Engineer: What surface does this binder cover? The target is an F5/8 type C domain-containing protein from Comamonadaceae, and the binder is a 74-residue minibinder.

Target sequence: MATTTKASLVNVALNKPATQSSVSRWSKPDEAGMAVNGIKSGEYSFHTDLEANPWWQVDLQEIFPITSLRIFNRGAKGSTTADRAKSLTVLISNDQARWEKIYSGGLSFGGELDGAPLILNTRGSKARYVRLQLEEKNYLHIDEVEIYTEVAKKGTAGKKKPAAKK

Starting binder: MVDFAEAIRRLLDANPEGARELRDVVEELLGISREDFHEFRAELRAAIARASEDDARRIRRGARIVFEELERLR

Computed backbone of the complex, before any changes:
């Protein structure tokens, strides 16, 4: 008898430790983690101050082969505040010493309000640390970051239920 | 003192294109402390979480207008 394993996607960023480069008057100092708490308000979770190269970062606490990322902006694509993130870069690292840039910006994106988050397909690139950064002087503010890996799901595919009907 | 529930109801009811329709909400939020502003943010998140999909979308839209204007005026 053959068994079939169906993969599922797991958000490995959920509730992981996060930090940010600065905090503006528009957020509290400990809100970097709210961008990985699974709640998409449609506004920002954290808000940096106006500074050169502001950043936010999550520590996944182990190395994962990441399949995709979804980055949910505040507001809607094309709005003044959402478009502050148009120059977003995304970097990954295993050790915080060597960084790989996996996305180099140039696209407007939104979030939960307009259903248009930034979606990056990463095809198993290994990462422990994921950093969002603007490469200009600006504010960085994001609602939620989801980071997916594939895991095998035991015993669900190809399983037959005992029939108990008429 | 700002009535957060009434402010959120105005976000829900507002014309989606009208910053002017939300002027009173913007002015009220400009006048409160940072601590009260963050309490408003918490109440807003809770309201979105318990709302229907359509109402949550409307509240988010109103919030975008208000927060964008607040940051412009600071």
């Amino acid at each position: 008898m053959a068994t079939t394993t169906k993969a599922s996607l797991v958000n490995v960023a959920l509730n992981k430790p996060a930090t940010q480069s600065s905090v503006s008057r528009w957020s509290k100092p400990d809100e970097a983690g709210m961008a990985v708490n699974g709640i998409k308000s449609g506004e920002y979770s954290f808000h940096t101050d106006l500074e050169a190269n502001p950043w936010w970062q999550v520590d996944l606490q182990e190395i994962f082969p990441i399949t995709s990322l979804r980055i949910f902006n505040r507001g809607a694509k094309g709005s003044t505040t959402a478009d502050r993130a148009k120059s977003l870069t995304v970097l990954i690292s295993n050790d915080q010493a060597r960084w790989e840039k996996i996305y180099s910006g140039g696209l407007s994106f939104g979030g939960e309000l307009d259903g248009a988050p930034l979606i990056l397909n990463t095809r198993g690139s290994k990462a422990r640390y994921v950093r969002l950064q603007l490469e200009e002087k600006n504010y960085l503010h994001i609602d939620e970051v989801e980071i997916y890996t594939e895991v095998a799901k035991k015993g669900t595919a190809g399983k037959k239920k005992p029939a108990a009907k008429k | 003192m700002v009535d957060f529930a009434e402010a959120i109801r105005r976000l829900l009811d507002a014309n989606p294109e009208g910053a002017r329709e939300l002027r009173d909400v913007v002015e009220e939020l400009l006048g409160i402390s940072r601590e009260d502003f963050h309490e408003f943010r918490a109440e807003l998140r809770a309201a979105i979480a318990r709302a229907s999909e359509d109402d949550a979308r409307r509240i988010r839209r109103g919030a975008r207008i208000v927060f964008e204007e607040l940051e412009r005026l600071r």

Analyst: Binder helices 3 and 4 lie across a patch made mostly of loops, running from the target's Arg25 and Trp26, past Ser41 and Tyr44, to Thr81 and Leu113. Every structure and binding effect described here is computed, not measured.

Engineer: What happens with F37D and E71S together?

Analyst: Predicted affinity falls sharply. Binder Phe37 originally rests against target Trp26, while binder Glu71 hydrogen-bonds to target His47 and forms salt bridges with target Arg74 and Arg84. The mutant has no reliable placement, so either loss could be responsible. The starting design remains the incumbent.

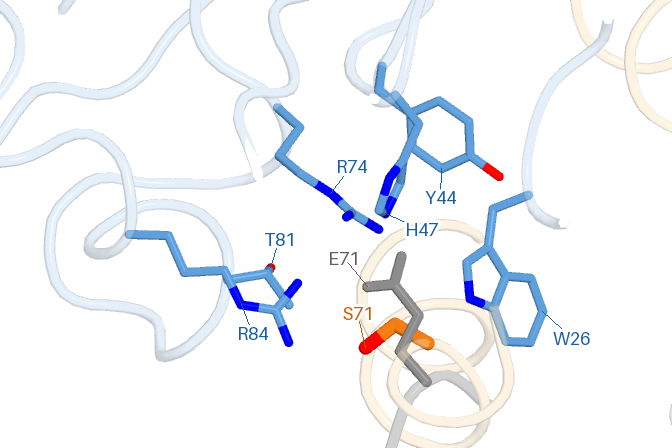
E71S laid onto the earlier pose near target Trp26, His47, Arg74 and Arg84, with the old side chain gray, the new orange and target residues blue. Throughout, dashed lines are the polar contacts of just the one model drawn; a bond that most other predictions lack is treated as absent in the text.

Engineer: And R60F with L70R, both in helix 4?

Analyst: That pair is predicted to impair binding severely, and is dropped. Binder Arg60 donates hydrogen bonds to the backbone of target Lys40 and Ser41, which a phenyl ring cannot do. Binder Leu70 gives target Trp26 a nonpolar neighbour, whereas arginine brings charge. The mutant's pose is too uncertain to show new contacts.

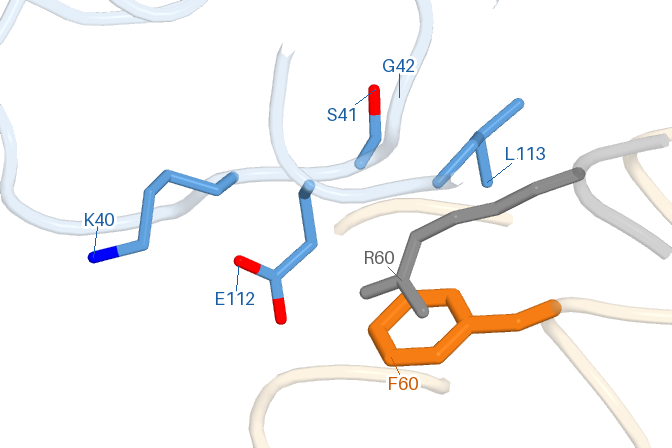
R60F with target Lys40, Ser41, Gly42, Glu112 and Leu113.

Engineer: What about R74Q, at the binder's C-terminus?

Analyst: Predicted affinity rises, making this the incumbent. The binder's arginine hydrogen-bonds to target Tyr139 but sits near the positive target Arg25. Glutamine gives up that bond, keeps touching target Trp26 and hydrogen-bonds to Arg25 instead, plausibly turning repulsion into attraction.

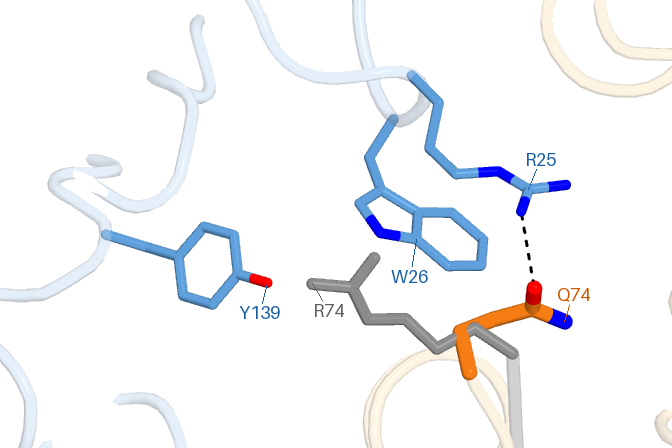
R74Q with target Arg25, Trp26 and Tyr139.

Engineer: How does R34M in helix 3 fare?

Analyst: It is predicted to be damaging and is not kept. Methionine extends the arginine's contact with target Arg25 to target Trp26, which looks suitable. Elsewhere, though, backbone hydrogen bonds disappear from binder Arg60 to target Ser41 and from binder Glu68 to target Thr80 and Thr81, perhaps outweighing the gain.

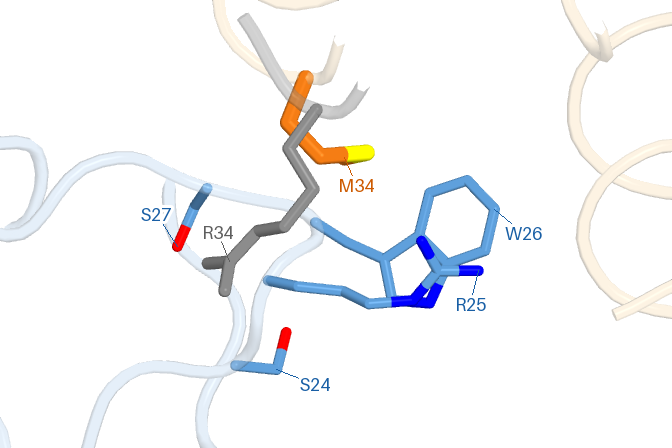
R34M with target Ser24, Arg25, Trp26 and Ser27.

Engineer: And R34M together with I59L?

Analyst: This mutant is predicted to improve binding and becomes the incumbent. Binder Met34 again touches target Arg25 and Trp26, and binder Arg60 again loses its bond to target Ser41, but binder Glu68 keeps its backbone bonds. I59L makes the difference on this background. Since neither isoleucine nor leucine there consistently touches the target, it may act through the seating of helix 4.

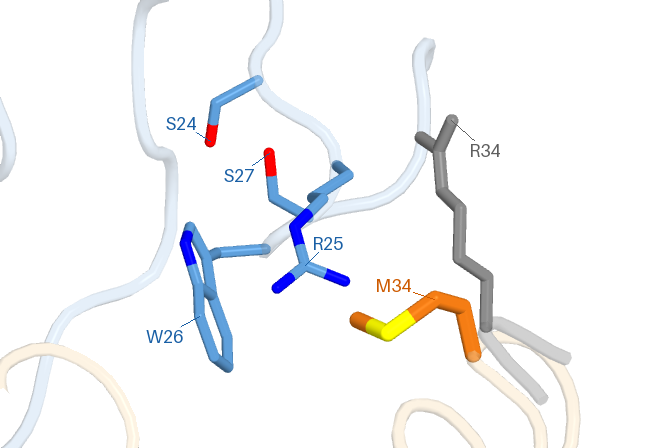
R34M with target Ser24, Arg25, Trp26 and Ser27.

Engineer: What do F67I and E68D do?

Analyst: They are predicted to be tolerated, leaving the incumbent in place. Isoleucine keeps the phenylalanine's contact with target Glu43 and adds target Tyr44. The shorter aspartate loses the backbone bonds to target Thr80 and Thr81, pairing with target Arg74 but approaching the negative Glu43. Binder Arg60 gains a salt bridge to target Glu112 and binder Leu70 leaves target Trp26, so gains and losses may cancel.

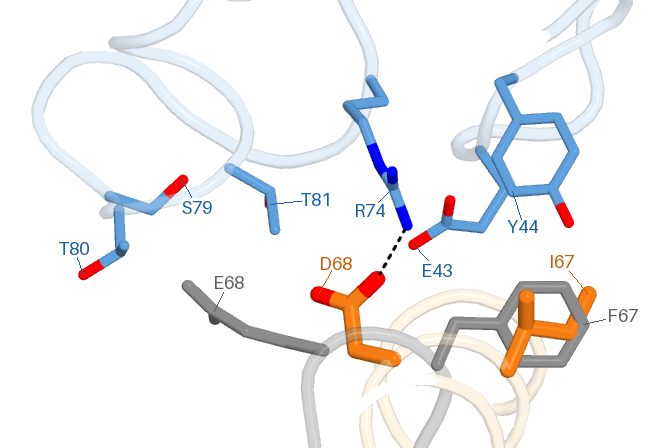
E68D and F67I with target Glu43, Tyr44, Arg74, Thr80 and Thr81.

Engineer: How about E68S with Q74K?

Analyst: Predicted affinity falls, so neither stays. Binder Ser68 loses the glutamate's hold on target Thr80 and Thr81 with nothing in exchange. Binder Lys74 still touches target Trp26 and bonds to target Arg25 through backbone, but restores positive charge beside it. Either could hurt.

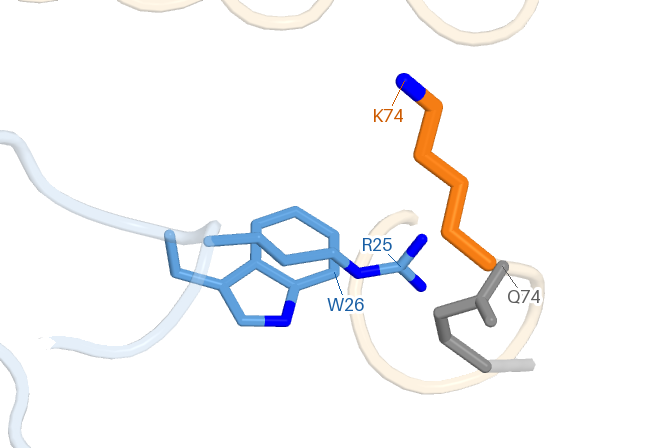
Q74K with target Arg25 and Trp26.

Engineer: And R61Y with E71S?

Analyst: The pair is predicted to impair binding and is set aside. Binder position 61 only grazes target Leu113 with either side chain. Binder Ser71, however, loses the glutamate's links to target His47, Arg74 and Arg84. Stripping an acid from that basic site is the likelier cause, though it is not isolated.

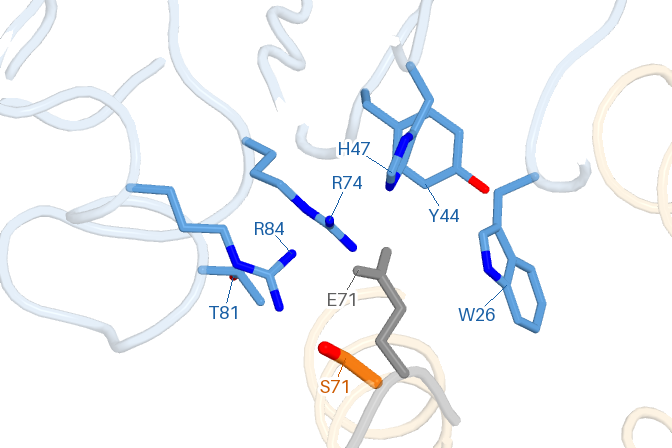
E71S with target Trp26, His47, Arg74 and Arg84.

Engineer: What comes of I48M and R60Q?

Analyst: They are predicted to be damaging, and the incumbent stands. Binder Met48 meets target Ser41 as isoleucine does. Binder Gln60 shifts its backbone hydrogen bond from target Lys40 to Ser41 and no longer reaches target Glu112 or Leu113, suggesting that arginine's length matters.

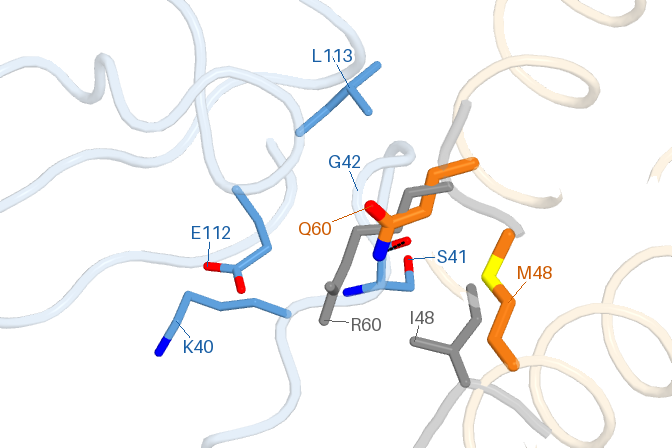
R60Q and I48M with target Lys40, Ser41, Gly42, Glu112 and Leu113.

Engineer: What about R41N and R64E?

Analyst: Predicted affinity falls, and both are discarded. Binder Arg41 forms a salt bridge with target Glu31 and bonds to the backbone of target Tyr44 and Ser45. Asparagine loses these, although binder Arg45 takes over the backbone bonds. Binder Glu64 retains contact with target Gly75 and Leu113 and adds a bond to target Ala76's backbone. The lost salt bridge may matter, as may the reversed charge at 64.

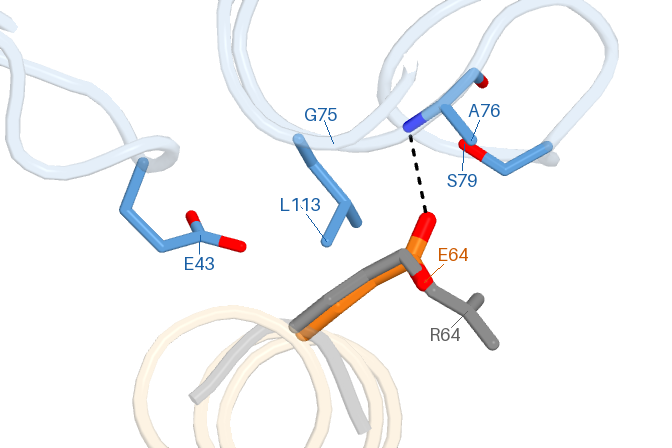
R64E with target Glu43, Gly75, Ala76 and Leu113.

Engineer: And R57Q with R64S?

Analyst: This combination is predicted to be advantageous and becomes the incumbent. Where binder Arg57 only brushes target Leu113, glutamine hydrogen-bonds to the backbone of target Glu112 and Leu113. Binder Ser64 retains only faint contact around target Gly75, and binder Glu53 comes near the similarly charged Glu112. The new amide bonds are an appealing explanation, but the substitutions share the credit.

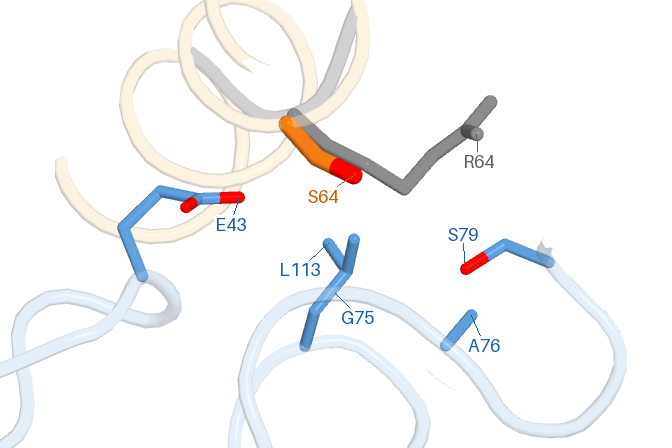
R64S with target Glu43, Gly75, Ala76 and Leu113.

Engineer: How do R9L and F37Y fare?

Analyst: They are predicted to impair binding and are not carried forward. Binder position 9, in helix 1, makes no lasting target contact either way. Binder Tyr37 keeps the ring against target Trp26 and adds a hydrogen bond to target Tyr44, while binder Gln74 loses its packing against target Arg25. These contacts do not clearly explain the decline.

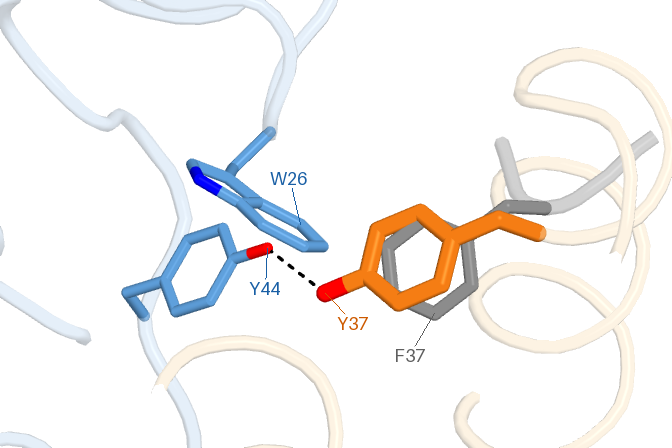
F37Y with target Trp26 and Tyr44.

Engineer: What about A19P with E68D?

Analyst: Predicted affinity hardly moves, so the incumbent stays. Binder position 19, in helix 2, is off the interface as alanine or proline. Binder Asp68 trades the backbone bonds to target Thr80 and Thr81 for a salt bridge with target Arg74, while keeping another hydrogen bond to Thr81.

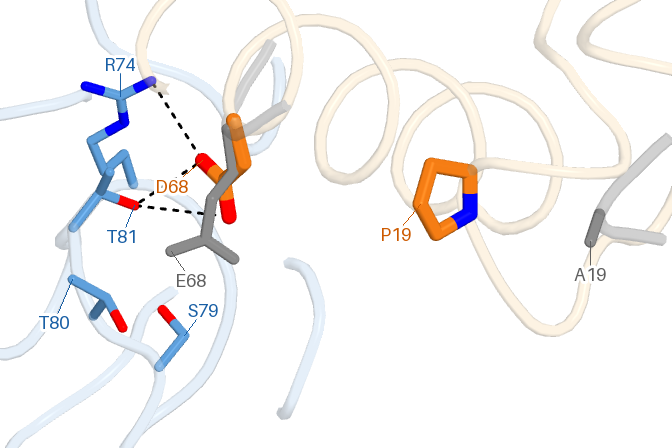
E68D and A19P with target Arg74, Ser79, Thr80 and Thr81.

Engineer: And E68Q alone?

Analyst: It is predicted to be tolerated, without displacing the incumbent. Glutamine matches glutamate's length and reproduces its hydrogen bonds to target Thr80 and Thr81. This site apparently needs a hydrogen-bond acceptor more than a charge.

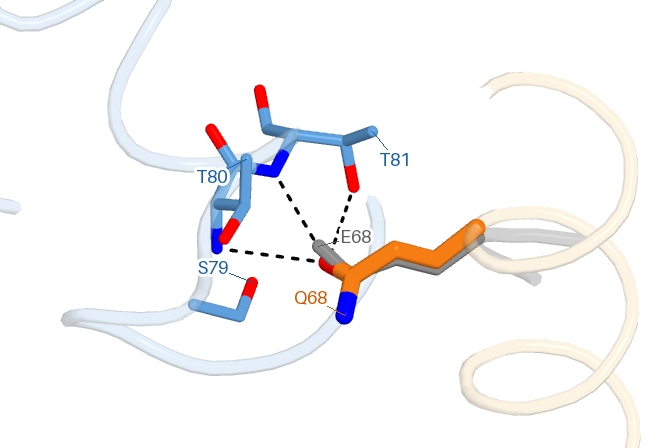
E68Q with target Ser79, Thr80 and Thr81.

Engineer: What happens with R60Q and E71L?

Analyst: Predicted affinity falls steeply, and the mutant is dropped. Binder Leu71 still touches target Trp26 but cannot bond with target His47, Arg74 or Arg84. Binder Gln60 keeps the bond to target Lys40 yet falls short of target Glu112 and Leu113, and binder Gln57 loses its bonds there too. Weakening both ends of helix 4 may explain the size of the loss.

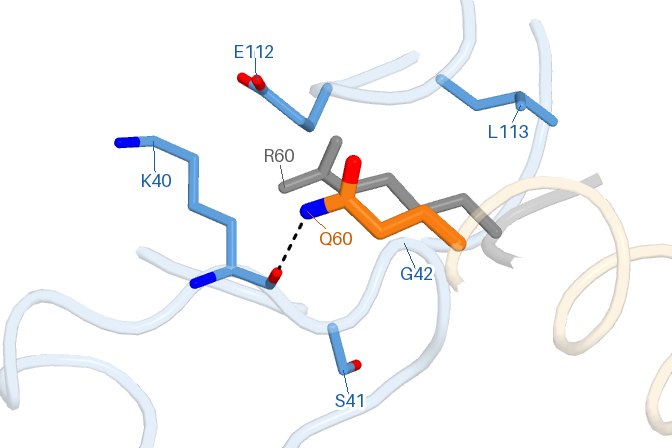
R60Q with target Lys40, Ser41, Gly42, Glu112 and Leu113.

Engineer: What does E68D do by itself?

Analyst: Predicted affinity is essentially unchanged, and the incumbent keeps its glutamate. Aspartate's salt bridge to target Arg74 and retained bond to target Thr81 seem to offset the lost backbone bonds and the nearness of target Glu43.

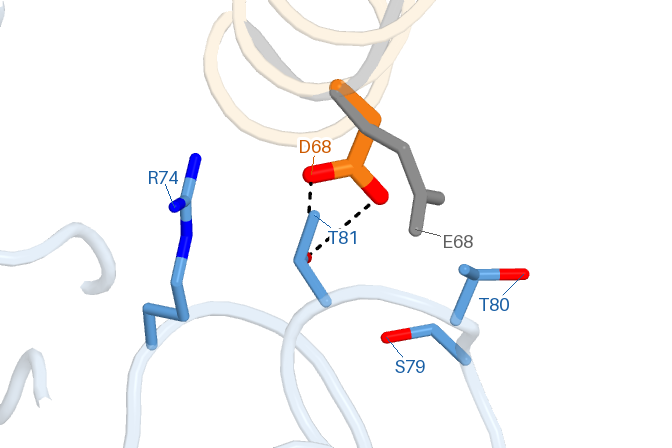
E68D with target Arg74, Ser79, Thr80 and Thr81.

Engineer: How about Q57M with L70F?

Analyst: The pair is predicted to be damaging and is left behind. Binder Met57 touches target Glu112 and Leu113 but cannot replace glutamine's backbone bonds. The bulkier binder Phe70 still meets target Trp26, while neighbouring binder Glu71 loses its bond to target His47 and approaches target Glu43. Either disturbance could contribute.

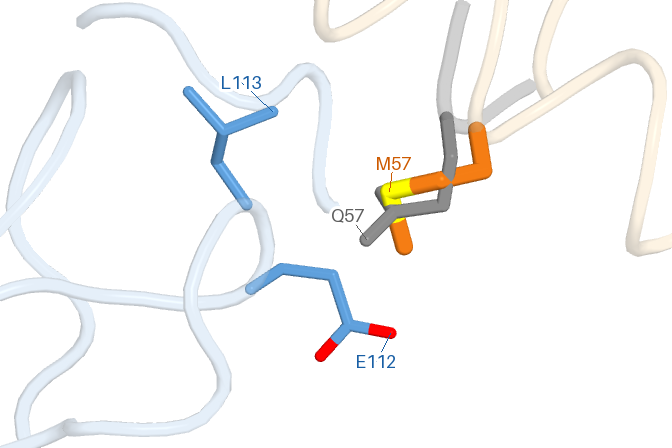
Q57M with target Glu112 and Leu113.

Engineer: And R60K with E68D?

Analyst: Predicted affinity falls, so the incumbent holds. Binder Asp68 makes the same trade that is neutral alone, which points to R60K. Lysine keeps the bond to target Lys40 and gains a salt bridge with target Glu112, but loses contact with target Gly42 and Leu113, and binder Gln57's backbone bonds vanish. Positive charge alone seems insufficient.

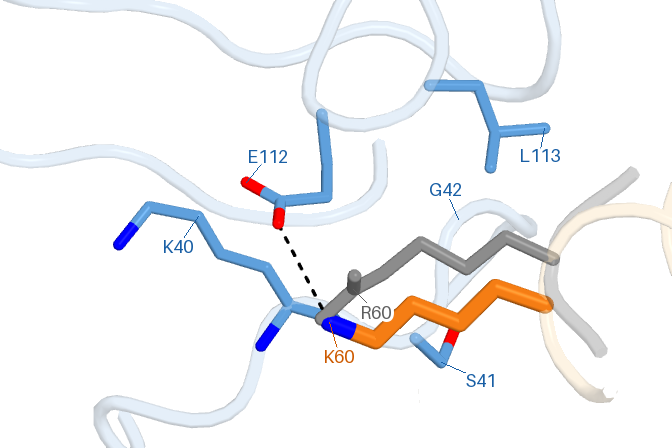
R60K with target Lys40, Ser41, Gly42, Glu112 and Leu113.

Engineer: What about R41Q and E53G?

Analyst: Together they are predicted to be tolerated, with no change of incumbent. Binder Gln41 gives up arginine's links to target Glu31 and Ser45 and hydrogen-bonds to target Tyr44, while binder His38 leaves target Trp26. Glycine at binder position 53 removes a negative charge near target Glu112, which may compensate.

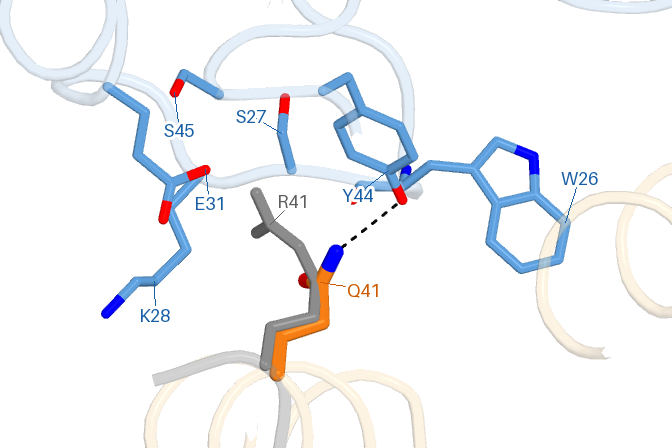
R41Q with target Trp26, Ser27, Glu31, Tyr44 and Ser45.

Engineer: Which design comes out best overall?

Analyst: The one carrying R34M, R57Q, I59L, R64S and R74Q. It is predicted to bind far better than the start, with a confidently modelled interface.

Final binder: MVDFAEAIRRLLDANPEGARELRDVVEELLGISMEDFHEFRAELRAAIARASEDDAQRLRRGASIVFEELERLQ

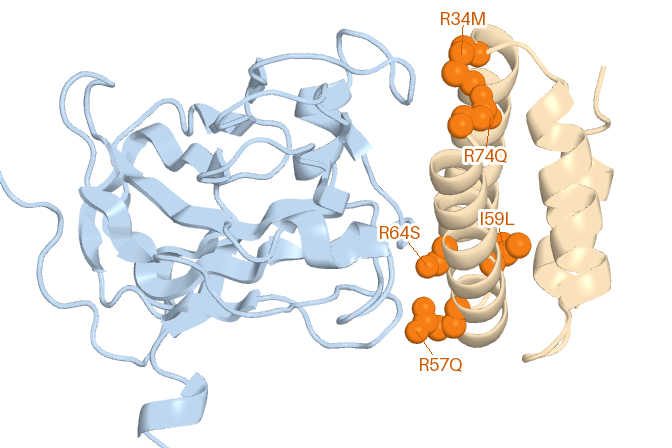
The whole final complex, with the target pale blue, the binder pale orange and side chains that differ from the start as orange spheres.

Engineer: So what does this target want from a binder?

Analyst: The predictions favor an acid at binder position 71, facing target His47, Arg74 and Arg84, and arginine at 60, spanning target Lys40 to Leu113. Every mutant replacing either is predicted to bind worse, though each includes a second substitution. They also favor glutamine at 57 for the backbone of target Glu112 and Leu113, in company with serine at 64.

Around target Trp26, the preferred binder lining is largely nonpolar: Phe37, Leu70 and Met34, the last helping only alongside Leu59. Binder position 74 does best with a neutral hydrogen-bonding side chain beside target Arg25. Position 68 accepts glutamate, glutamine or aspartate near target Thr81, and Arg41 pairs with target Glu31 but can give way to glutamine when E53G accompanies it.

The predictions argue against positive charge at binder position 74, shortening Arg60, removing the acid at 71, and trusting an added contact when hydrogen bonds elsewhere are lost.